# Designing a minibinder against a TNase-like protein

An aspartate marks one end of a helical site on the target, a TNase-like domain-containing protein from Pseudomonadota. From there, small alanines and serines run between leucines and a methionine toward a neighbouring lysine and glutamate.

Target sequence: MRKILATLLLFLASWCQAEIIHGVVIAVVDGDTITVLDAAHVQHRIRLAGIDAPEKRQAYGQRSKQSLSELVFNHAVEVHTYKRDRYGREIGKVLHNGQDVNLEQIRRGMAWFYRQYERELTKEDRMLYDASEASARLDRVGLWRDELPAPPWEFRHLKQ

Starting minibinder: MSSSSEESKKFLKFFRKKYRELMEENPGGEAMKQLRELLKKQLKKESDDPEFREFLEEIEADE

Backbone model:
């Protein structure tokens, strides 16, 4: 019984252990998508977990991309991956100098908390991201300077 | 009275409830530390309101 429990715990720990990608950001595609080059010269496309940035042609789309570039372009980062999406991107939390870059995009009013996909986040991060978005709204930071900003997921739907 | 005051009160009520729930389950960690700092920052902006002071004091007591 103790051996079975120990084996199960090791198995669960292996499944719960985040895969960490280390590398340098060589491209910023938009406000929630980057390309990271690792030491083995493998390129990883990363979507920032739990956030959704304005689209390229949406208000604040270029500002959101510029903000992310300022935070990470040409810097070493850690990416704590959740899974790979159907487009082949790694979904993860990006850390630069120990700081959560995904969260910083929310704090700056450069991305939305993506509630529909909150399962990409720990329970604690869901709460922190939610509160940080609410704070940015109250302080009218970034995209929240607009009175009626459209969420990117709605903007994408209307363009279809 | 103002729309910002109404928004601030909604912030207070929602996040006070969520904060208490999370404190009961798992009060530790870096995300909780950052959450407390964020909440204190927003609550201090309305420090004249007794409800905001009460929640601010609750967070400070939990530290």
């Amino acid at each position: 019984m103790r051996k079975i429990l120990a084996t199960l715990l090791l198995f669960l720990a292996s499944w719960c252990q985040a895969e960490i990608i280390h590398g340098v950001v060589i491209a910023v595609v938009d406000g929630d998508t980057i390309t990271v080059l690792d030491a083995a010269h493998v390129q990883h496309r990363i979507r920032l977990a739990g956030i959704d940035a304005p689209e390229k042609r949406q208000a604040y789309g270029q500002r959101s991309k510029q903000s992310l570039s300022e935070l990470v372009f040409n810097h070493a980062v850690e990416v704590h991956t959740y899974k790979r999406d159907r487009y082949g991107r790694e979904i993860g939390k990006v850390l630069h100098n120990g700081q959560d870059v995904n969260l910083e995009q929310i704090r700056r009013g450069m991305a939305w908390f993506y509630r529909q996909y909150e399962r990409e986040l720990t329970k604690e991060d869901r709460m922190l991201y939610d509160a940080s978005e609410a704070s940015a709204r109250l302080d009218r930071v970034g995209l929240w300077r607009d009175e009626l900003p459209a969420p990117p997921w709605e903007f994408r739907h209307l363009k279809q | 009275m103002s729309s910002s005051s109404e928004e601030s009160k909604k912030f207070l009520k929602f996040f006070r409830k969520k904060y208490r729930e999370l404190m009961e389950e798992n009060p530790g960690g870096e995300a909780m530390k950052q959450l407390r700092e964020l909440l204190k920052k927003q609550l201090k902006k309305e420090s004249d309101d007794p409800e905001f002071r009460e929640f601010l004091e609750e967070i400070e007591a939990d530290e």

Every structure here is predicted, and every outcome is inferred from those predictions rather than measured. Each variant is made from, and compared with, the best design so far, called the reference. The binder has 63 residues, so residues numbered above 100 always belong to the target.

## Variant 1: F15L, L38Y, Q42K

Phe15, on the binder's first helix, rests against Met127, Asp130, Ala131 and Ala134. On the second helix, Leu38 covers Ala131, Ser132 and Ser135, and Gln42 hydrogen-bonds to Ser135 and Asp139.

Together the substitutions are expected to hurt badly. No reliable complex emerges. Tyrosine may be too bulky at position 38, but the three effects cannot be separated.

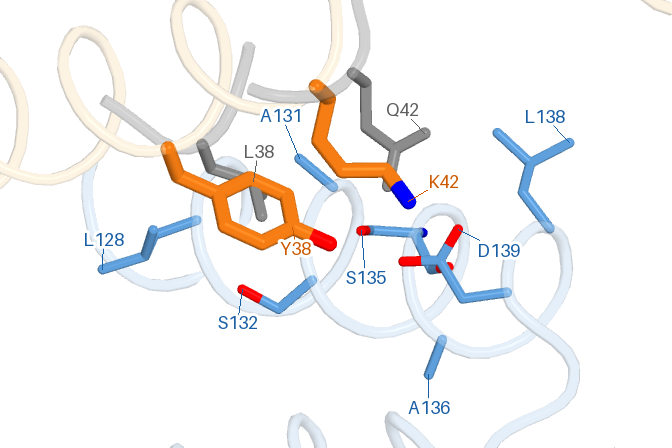
L38Y and Q42K overlaid on the reference pose near Ala131, Ser135 and Asp139, with old side chains gray, new ones orange and target residues blue. These views use one predicted model apiece and draw its polar contacts as dashes; only those that persist from model to model count as bonds in the text.

## Variant 2: Q42E

Gln42, the partner of Ser135 and Asp139, becomes a similarly sized acid. This alone is expected to hurt greatly, leaving the binder's placement uncertain. Glutamate lacks the amide's hydrogen-bond donor and probably repels Asp139.

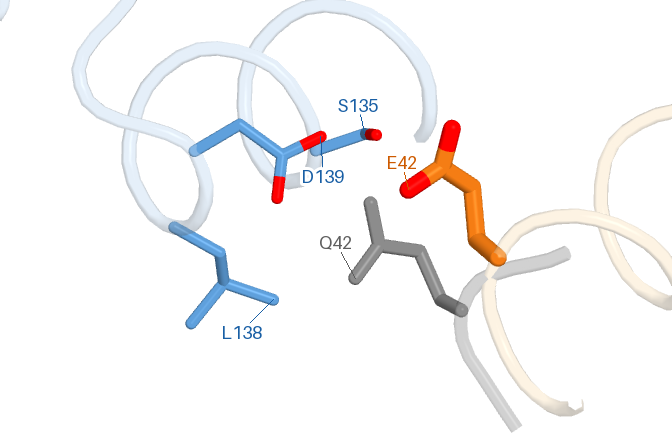
Q42E overlaid on the reference pose beside Ser135, Leu138 and Asp139.

## Variant 3: Q34M

Gln34, on the second helix, hydrogen-bonds to Arg107 and leans on Leu128. Methionine is expected to hurt severely, and no dependable pose is found. It could suit Leu128 but is likely a poor replacement for the amide oxygen beside Arg107.

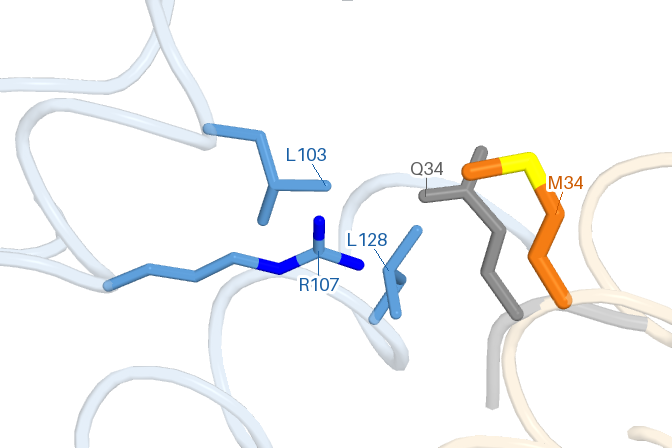
Q34M overlaid on the reference pose near Leu103, Arg107 and Leu128.

## Variant 4: N26S, E46Y

Both positions lie in binder loops. Asn26 hydrogen-bonds to Glu124, while Glu46 has no lasting contact with the target.

The pair is expected to help and becomes the reference. Ser26 keeps the hydrogen bond and also nestles against Glu124, while Tyr46 grazes Leu138. A closer fit at Glu124 or the removal of an acid near the site's aspartate end could explain the gain.

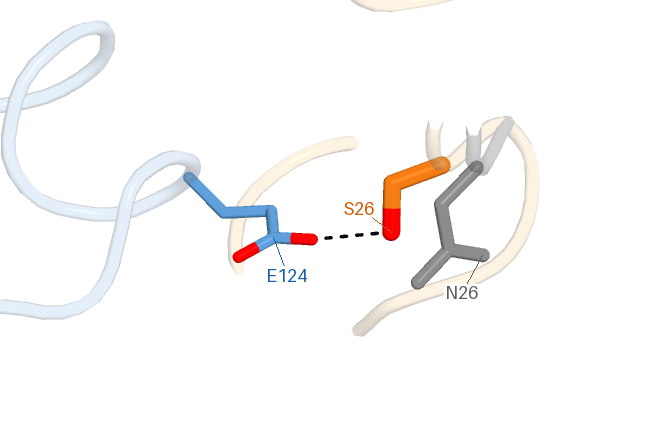
N26S beside the target's Glu124.

## Variant 5: L38N

Leu38 lies over Ala131, Ser132 and Ser135. Swapping it for asparagine is expected to hurt a great deal. The binder no longer docks convincingly, which suggests that this patch of small residues favors nonpolar cover despite its serines.

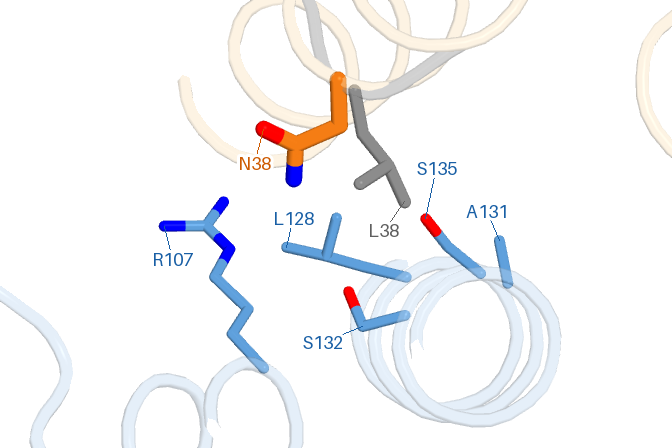
L38N overlaid on the reference pose facing Ala131, Ser132 and Ser135.

## Variant 6: M1N, L38S

The binder's terminal Met1 touches Glu147, and Leu38 covers the alanine and serine patch. These substitutions are expected to hurt heavily, with no trustworthy pose. Serine probably leaves the patch uncovered, though M1N may contribute.

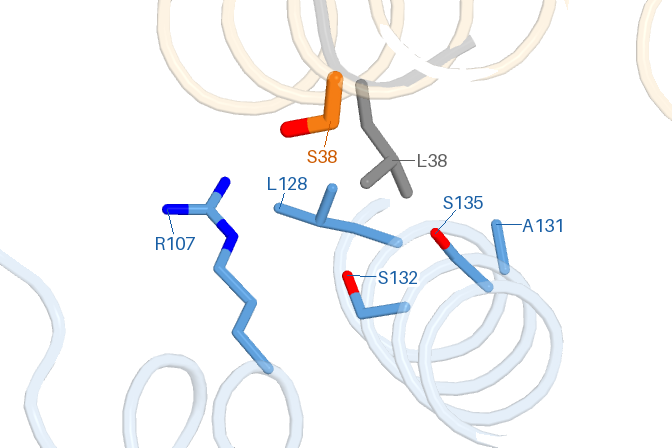
L38S overlaid on the reference pose near Ala131, Ser132 and Ser135.

## Variant 7: F14L, Y19R, L22F

Along the first helix, Phe14 brushes Asp130, Tyr19 brushes Met127, and Leu22 sits against Glu124 and Met127.

The combination is expected to hurt. Phe22 keeps leucine's partners and binder Lys18 gains a salt bridge to Asp130, but Leu14 and Arg19 make no steady contact. The two lost aromatic rings may have supported the edge of the interface.

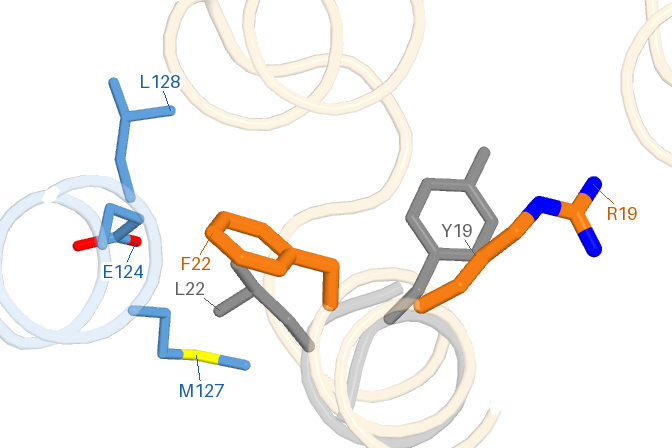
L22F and Y19R with Glu124, Met127 and Leu128.

## Variant 8: S8E, A31L, Q42D

Ser8, on the first helix, skims Leu138. On the second, Ala31 meets Glu124 and Gln42 bonds to Ser135 and Asp139.

The set is expected to hurt sharply and yields no credible complex. As with Q42E, an acid facing Asp139 is a likely cause, although the larger residues at 8 and 31 may also interfere.

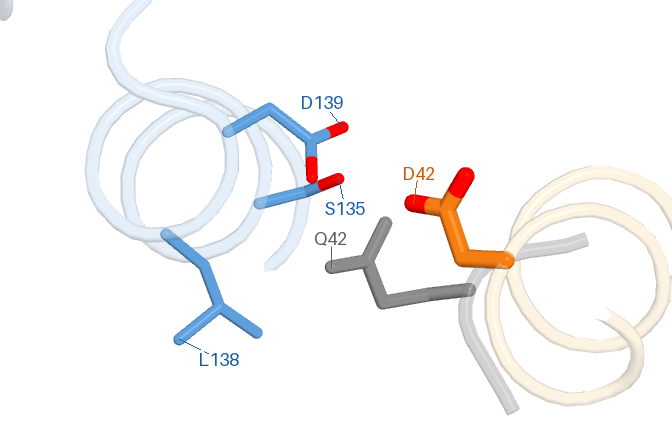
Q42D overlaid on the reference pose by Ser135, Leu138 and Asp139.

## Variant 9: F11G, A31V, L38M

Phe11, on the first helix, covers Ala134 and Leu138. Ala31 abuts Glu124, and Leu38 spans Ala131, Ser132 and Ser135.

Changing all three is expected to hurt badly, and the pose is unresolved. Glycine removes a packing surface and may loosen the helix, but its share of the loss is unknown.

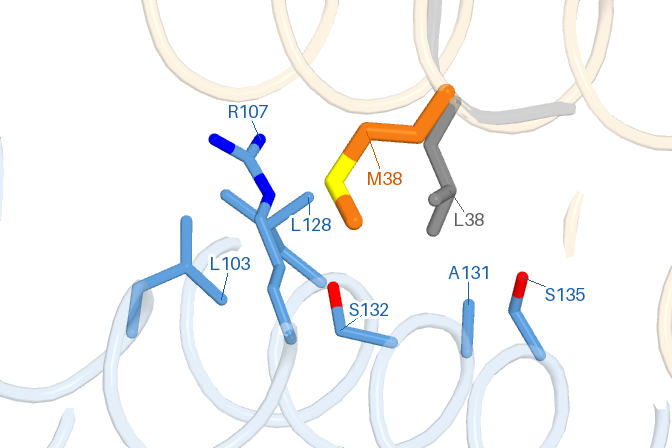
L38M overlaid on the reference pose near Leu128, Ala131, Ser132 and Ser135.

## Variant 10: E25R, K45A

Glu25, late in the first helix, lightly touches Lys123, while loop residue Lys45 forms a salt bridge with Asp139. Replacing both is expected to hurt greatly. No clear docking remains, plausibly because arginine brings a like charge toward Lys123 while alanine gives up the bridge.

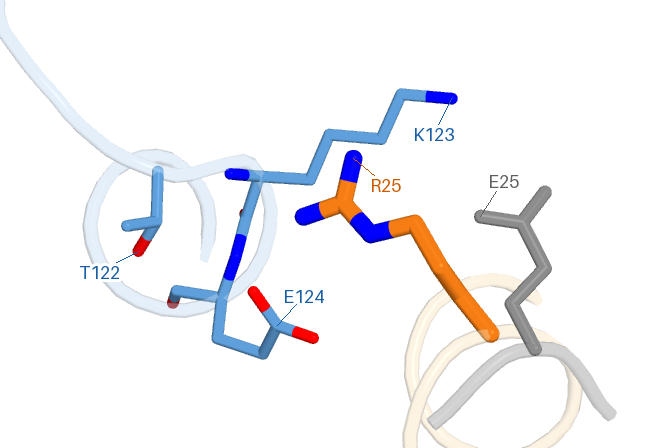
E25R overlaid on the reference pose near Thr122, Lys123 and Glu124.

## Variant 11: M1D, Y19L, Q34L

Met1 contacts Glu147, Tyr19 just reaches Met127, and Gln34 engages Arg107 and Leu128. This variant is expected to hurt severely and cannot be placed reliably. Like methionine, leucine at 34 lacks the amide that bonds to Arg107, which may explain part of the loss.

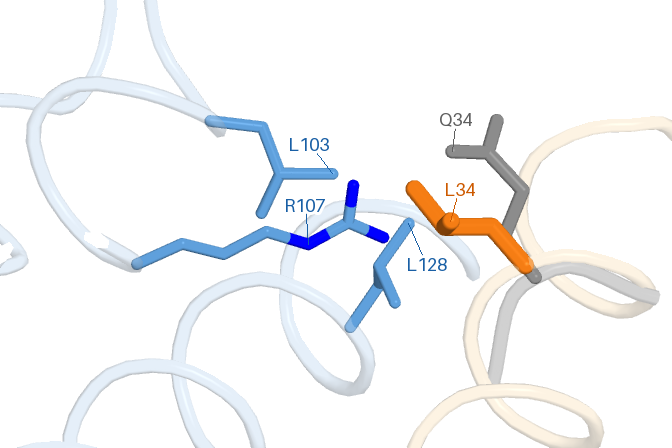
Q34L overlaid on the reference pose beside Leu103, Arg107 and Leu128.

## Variant 12: Q42R

The neutral Gln42, hydrogen-bonded to Ser135 and Asp139, gives way to a longer, positive side chain. Arginine is expected to help, and it is carried forward.

Arg42 keeps the bond to Ser135, lies against Leu138 and forms a salt bridge with Asp139, which Lys45 gives up. Binder Phe11 also gains contact with Ala131, and Met32 with Glu124. Charge complementarity is the likely reason, consistent with the results for acids here. Lysine appears earlier only alongside other substitutions, so its own effect is unknown.

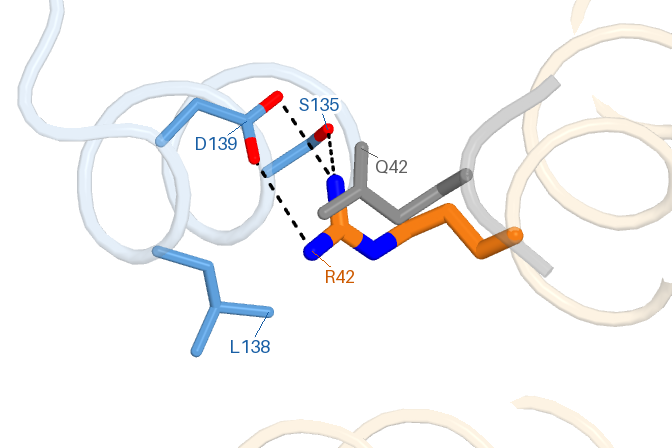
Q42R with Ser135, Leu138 and Asp139.

## Variant 13: F15L

In this reference, Phe15 spreads across Met127, Asp130 and Ala131. On its own, leucine is expected to hurt a great deal. Leu15 reaches only Met127, and although Lys45 regains its bridge to Asp139, the smaller side chain probably leaves a gap in this pose.

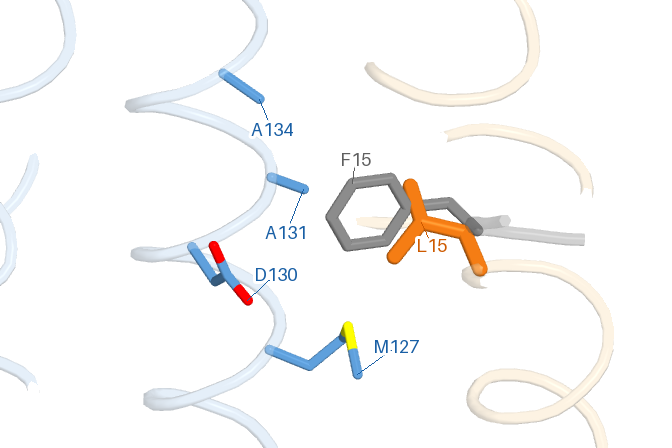
F15L facing Met127, Asp130, Ala131 and Ala134.

## Variant 14: A31M, R42H

Ala31 sits against Glu124, and Arg42 engages Ser135, Leu138 and Asp139. The two substitutions are expected to hurt heavily, leaving no convincing complex. Histidine, shorter and mostly neutral, is unlikely to preserve the salt bridge, and methionine may crowd Glu124.

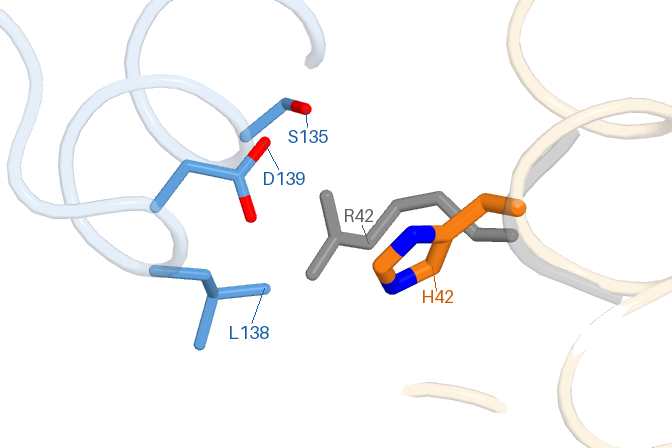
R42H overlaid on the reference pose near Ser135, Leu138 and Asp139.

## Variant 15: L22I, L35F

Leu22 touches Lys123 and Met127, and Leu35 meets Met127 from the second helix. Both stay hydrophobic, yet the pair is expected to hurt badly, and the pose becomes uncertain. Packing around Met127 may depend on shape, which isoleucine's branching or phenylalanine's bulk could disturb.

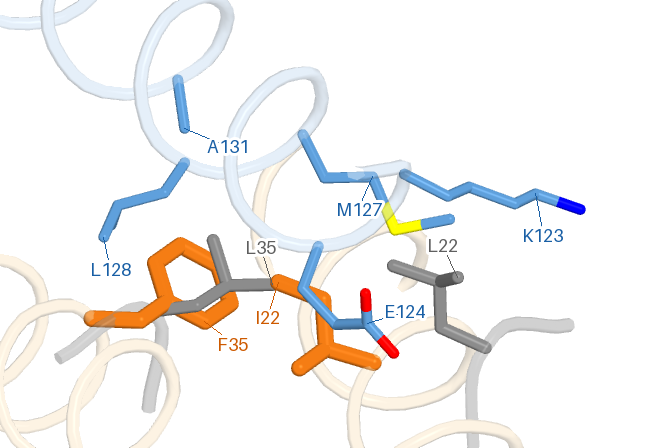
L22I and L35F with Lys123, Met127 and Leu128.

## Variant 16: S8A, E25F, L38I

Ser8 grazes Leu138, Glu25 forms a salt bridge with Lys123, and Leu38 rests on Ala131 and Ser132. Taken together, the changes are expected to hurt greatly. No reliable pose results. Given the other variants at position 38, isoleucine is a plausible cause, though it is not tested alone.

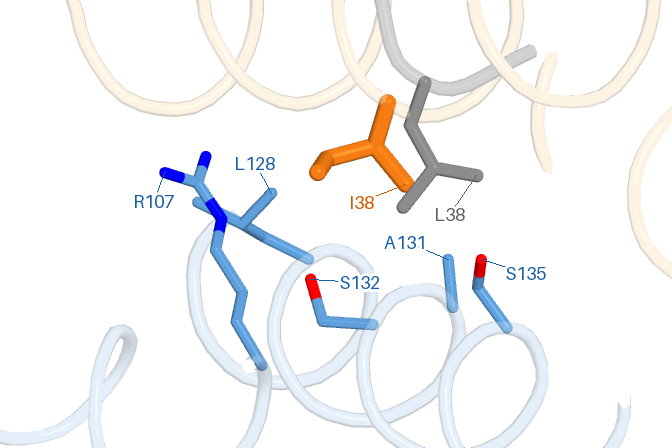
L38I near Arg107, Ala131, Ser132 and Ser135.

## Variant 17: F11Q, F15L, E25F

All three lie on the first helix. Phe11 covers Ala131, Ala134 and Leu138, Phe15 covers Met127, Asp130 and Ala131, and Glu25 pairs with Lys123.

The combination is expected to help and becomes the reference. The pose shifts: Phe25 lies across Lys123, Glu124 and Met127, Leu15 moves to Ala134 and Ser135, and Gln11 and Leu12 touch Leu138. Lys18 trades Met127 for Asp130, coming close to the like-charged Arg115, while Leu22 leaves Lys123 and Met32 leaves Glu124.

F15L hurts alone and E25F belongs to an earlier losing variant, so context seems decisive. The shift may give leucine a patch it can fill while the new ring covers Met127, but no single substitution can be credited.

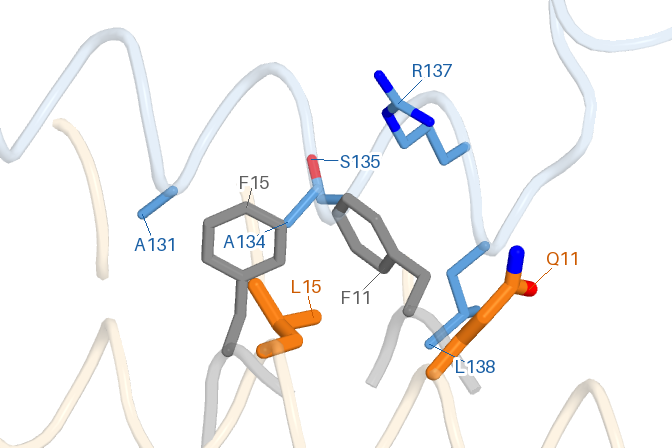
F15L and F11Q near Ala134, Ser135 and Leu138, with the old binder overlaid on the new pose.

## The resulting design

Variant 17 is the best overall, carrying F11Q, F15L, E25F, N26S, Q42R and E46Y. It is predicted to be far better than the start, with a confidently modelled interface.

Final sequence: MSSSSEESKKQLKFLRKKYRELMEFSPGGEAMKQLRELLKKRLKKYSDDPEFREFLEEIEADE

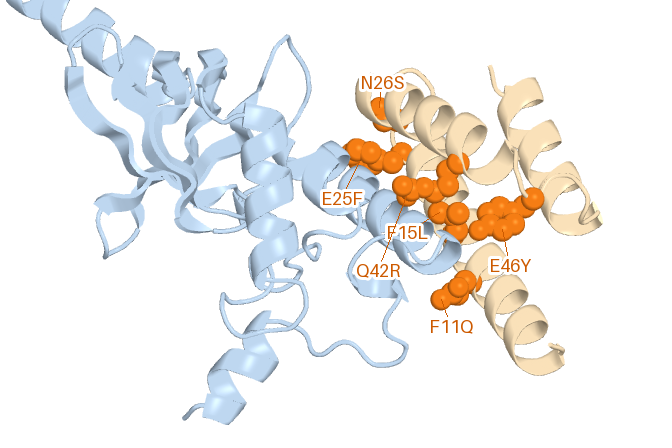
The final complex, with the target pale blue, the binder pale orange and side chains that differ from the start as orange spheres.

## What this target wants from a binder

At Asp139, the predictions favor positive charge and hydrogen-bond donors. Arg42 has the clearest support, and in the final model it also bonds to Ser135 and the Arg107 backbone. Lys45 and Tyr46 join it at Asp139, while Gln11, Leu12, Tyr46 and Phe52 surround Leu138.

Along the middle, they favor well-fitted nonpolar side chains: leucines at 22, 35 and 38, and phenylalanine or leucine at 15, depending on the pose. Near Glu124, the preferred design has an aromatic ring at 25, a small hydrogen-bonding residue at 26 and alanine at 31.

The predictions argue against acids at 42, shrinking Phe15 alone, and methionine or leucine in place of Gln34, even though its bond to Arg107 is absent from the final pose. Replacing Leu38 or enlarging Ala31 also looks risky: every such variant fares much worse, although only L38N is tested alone.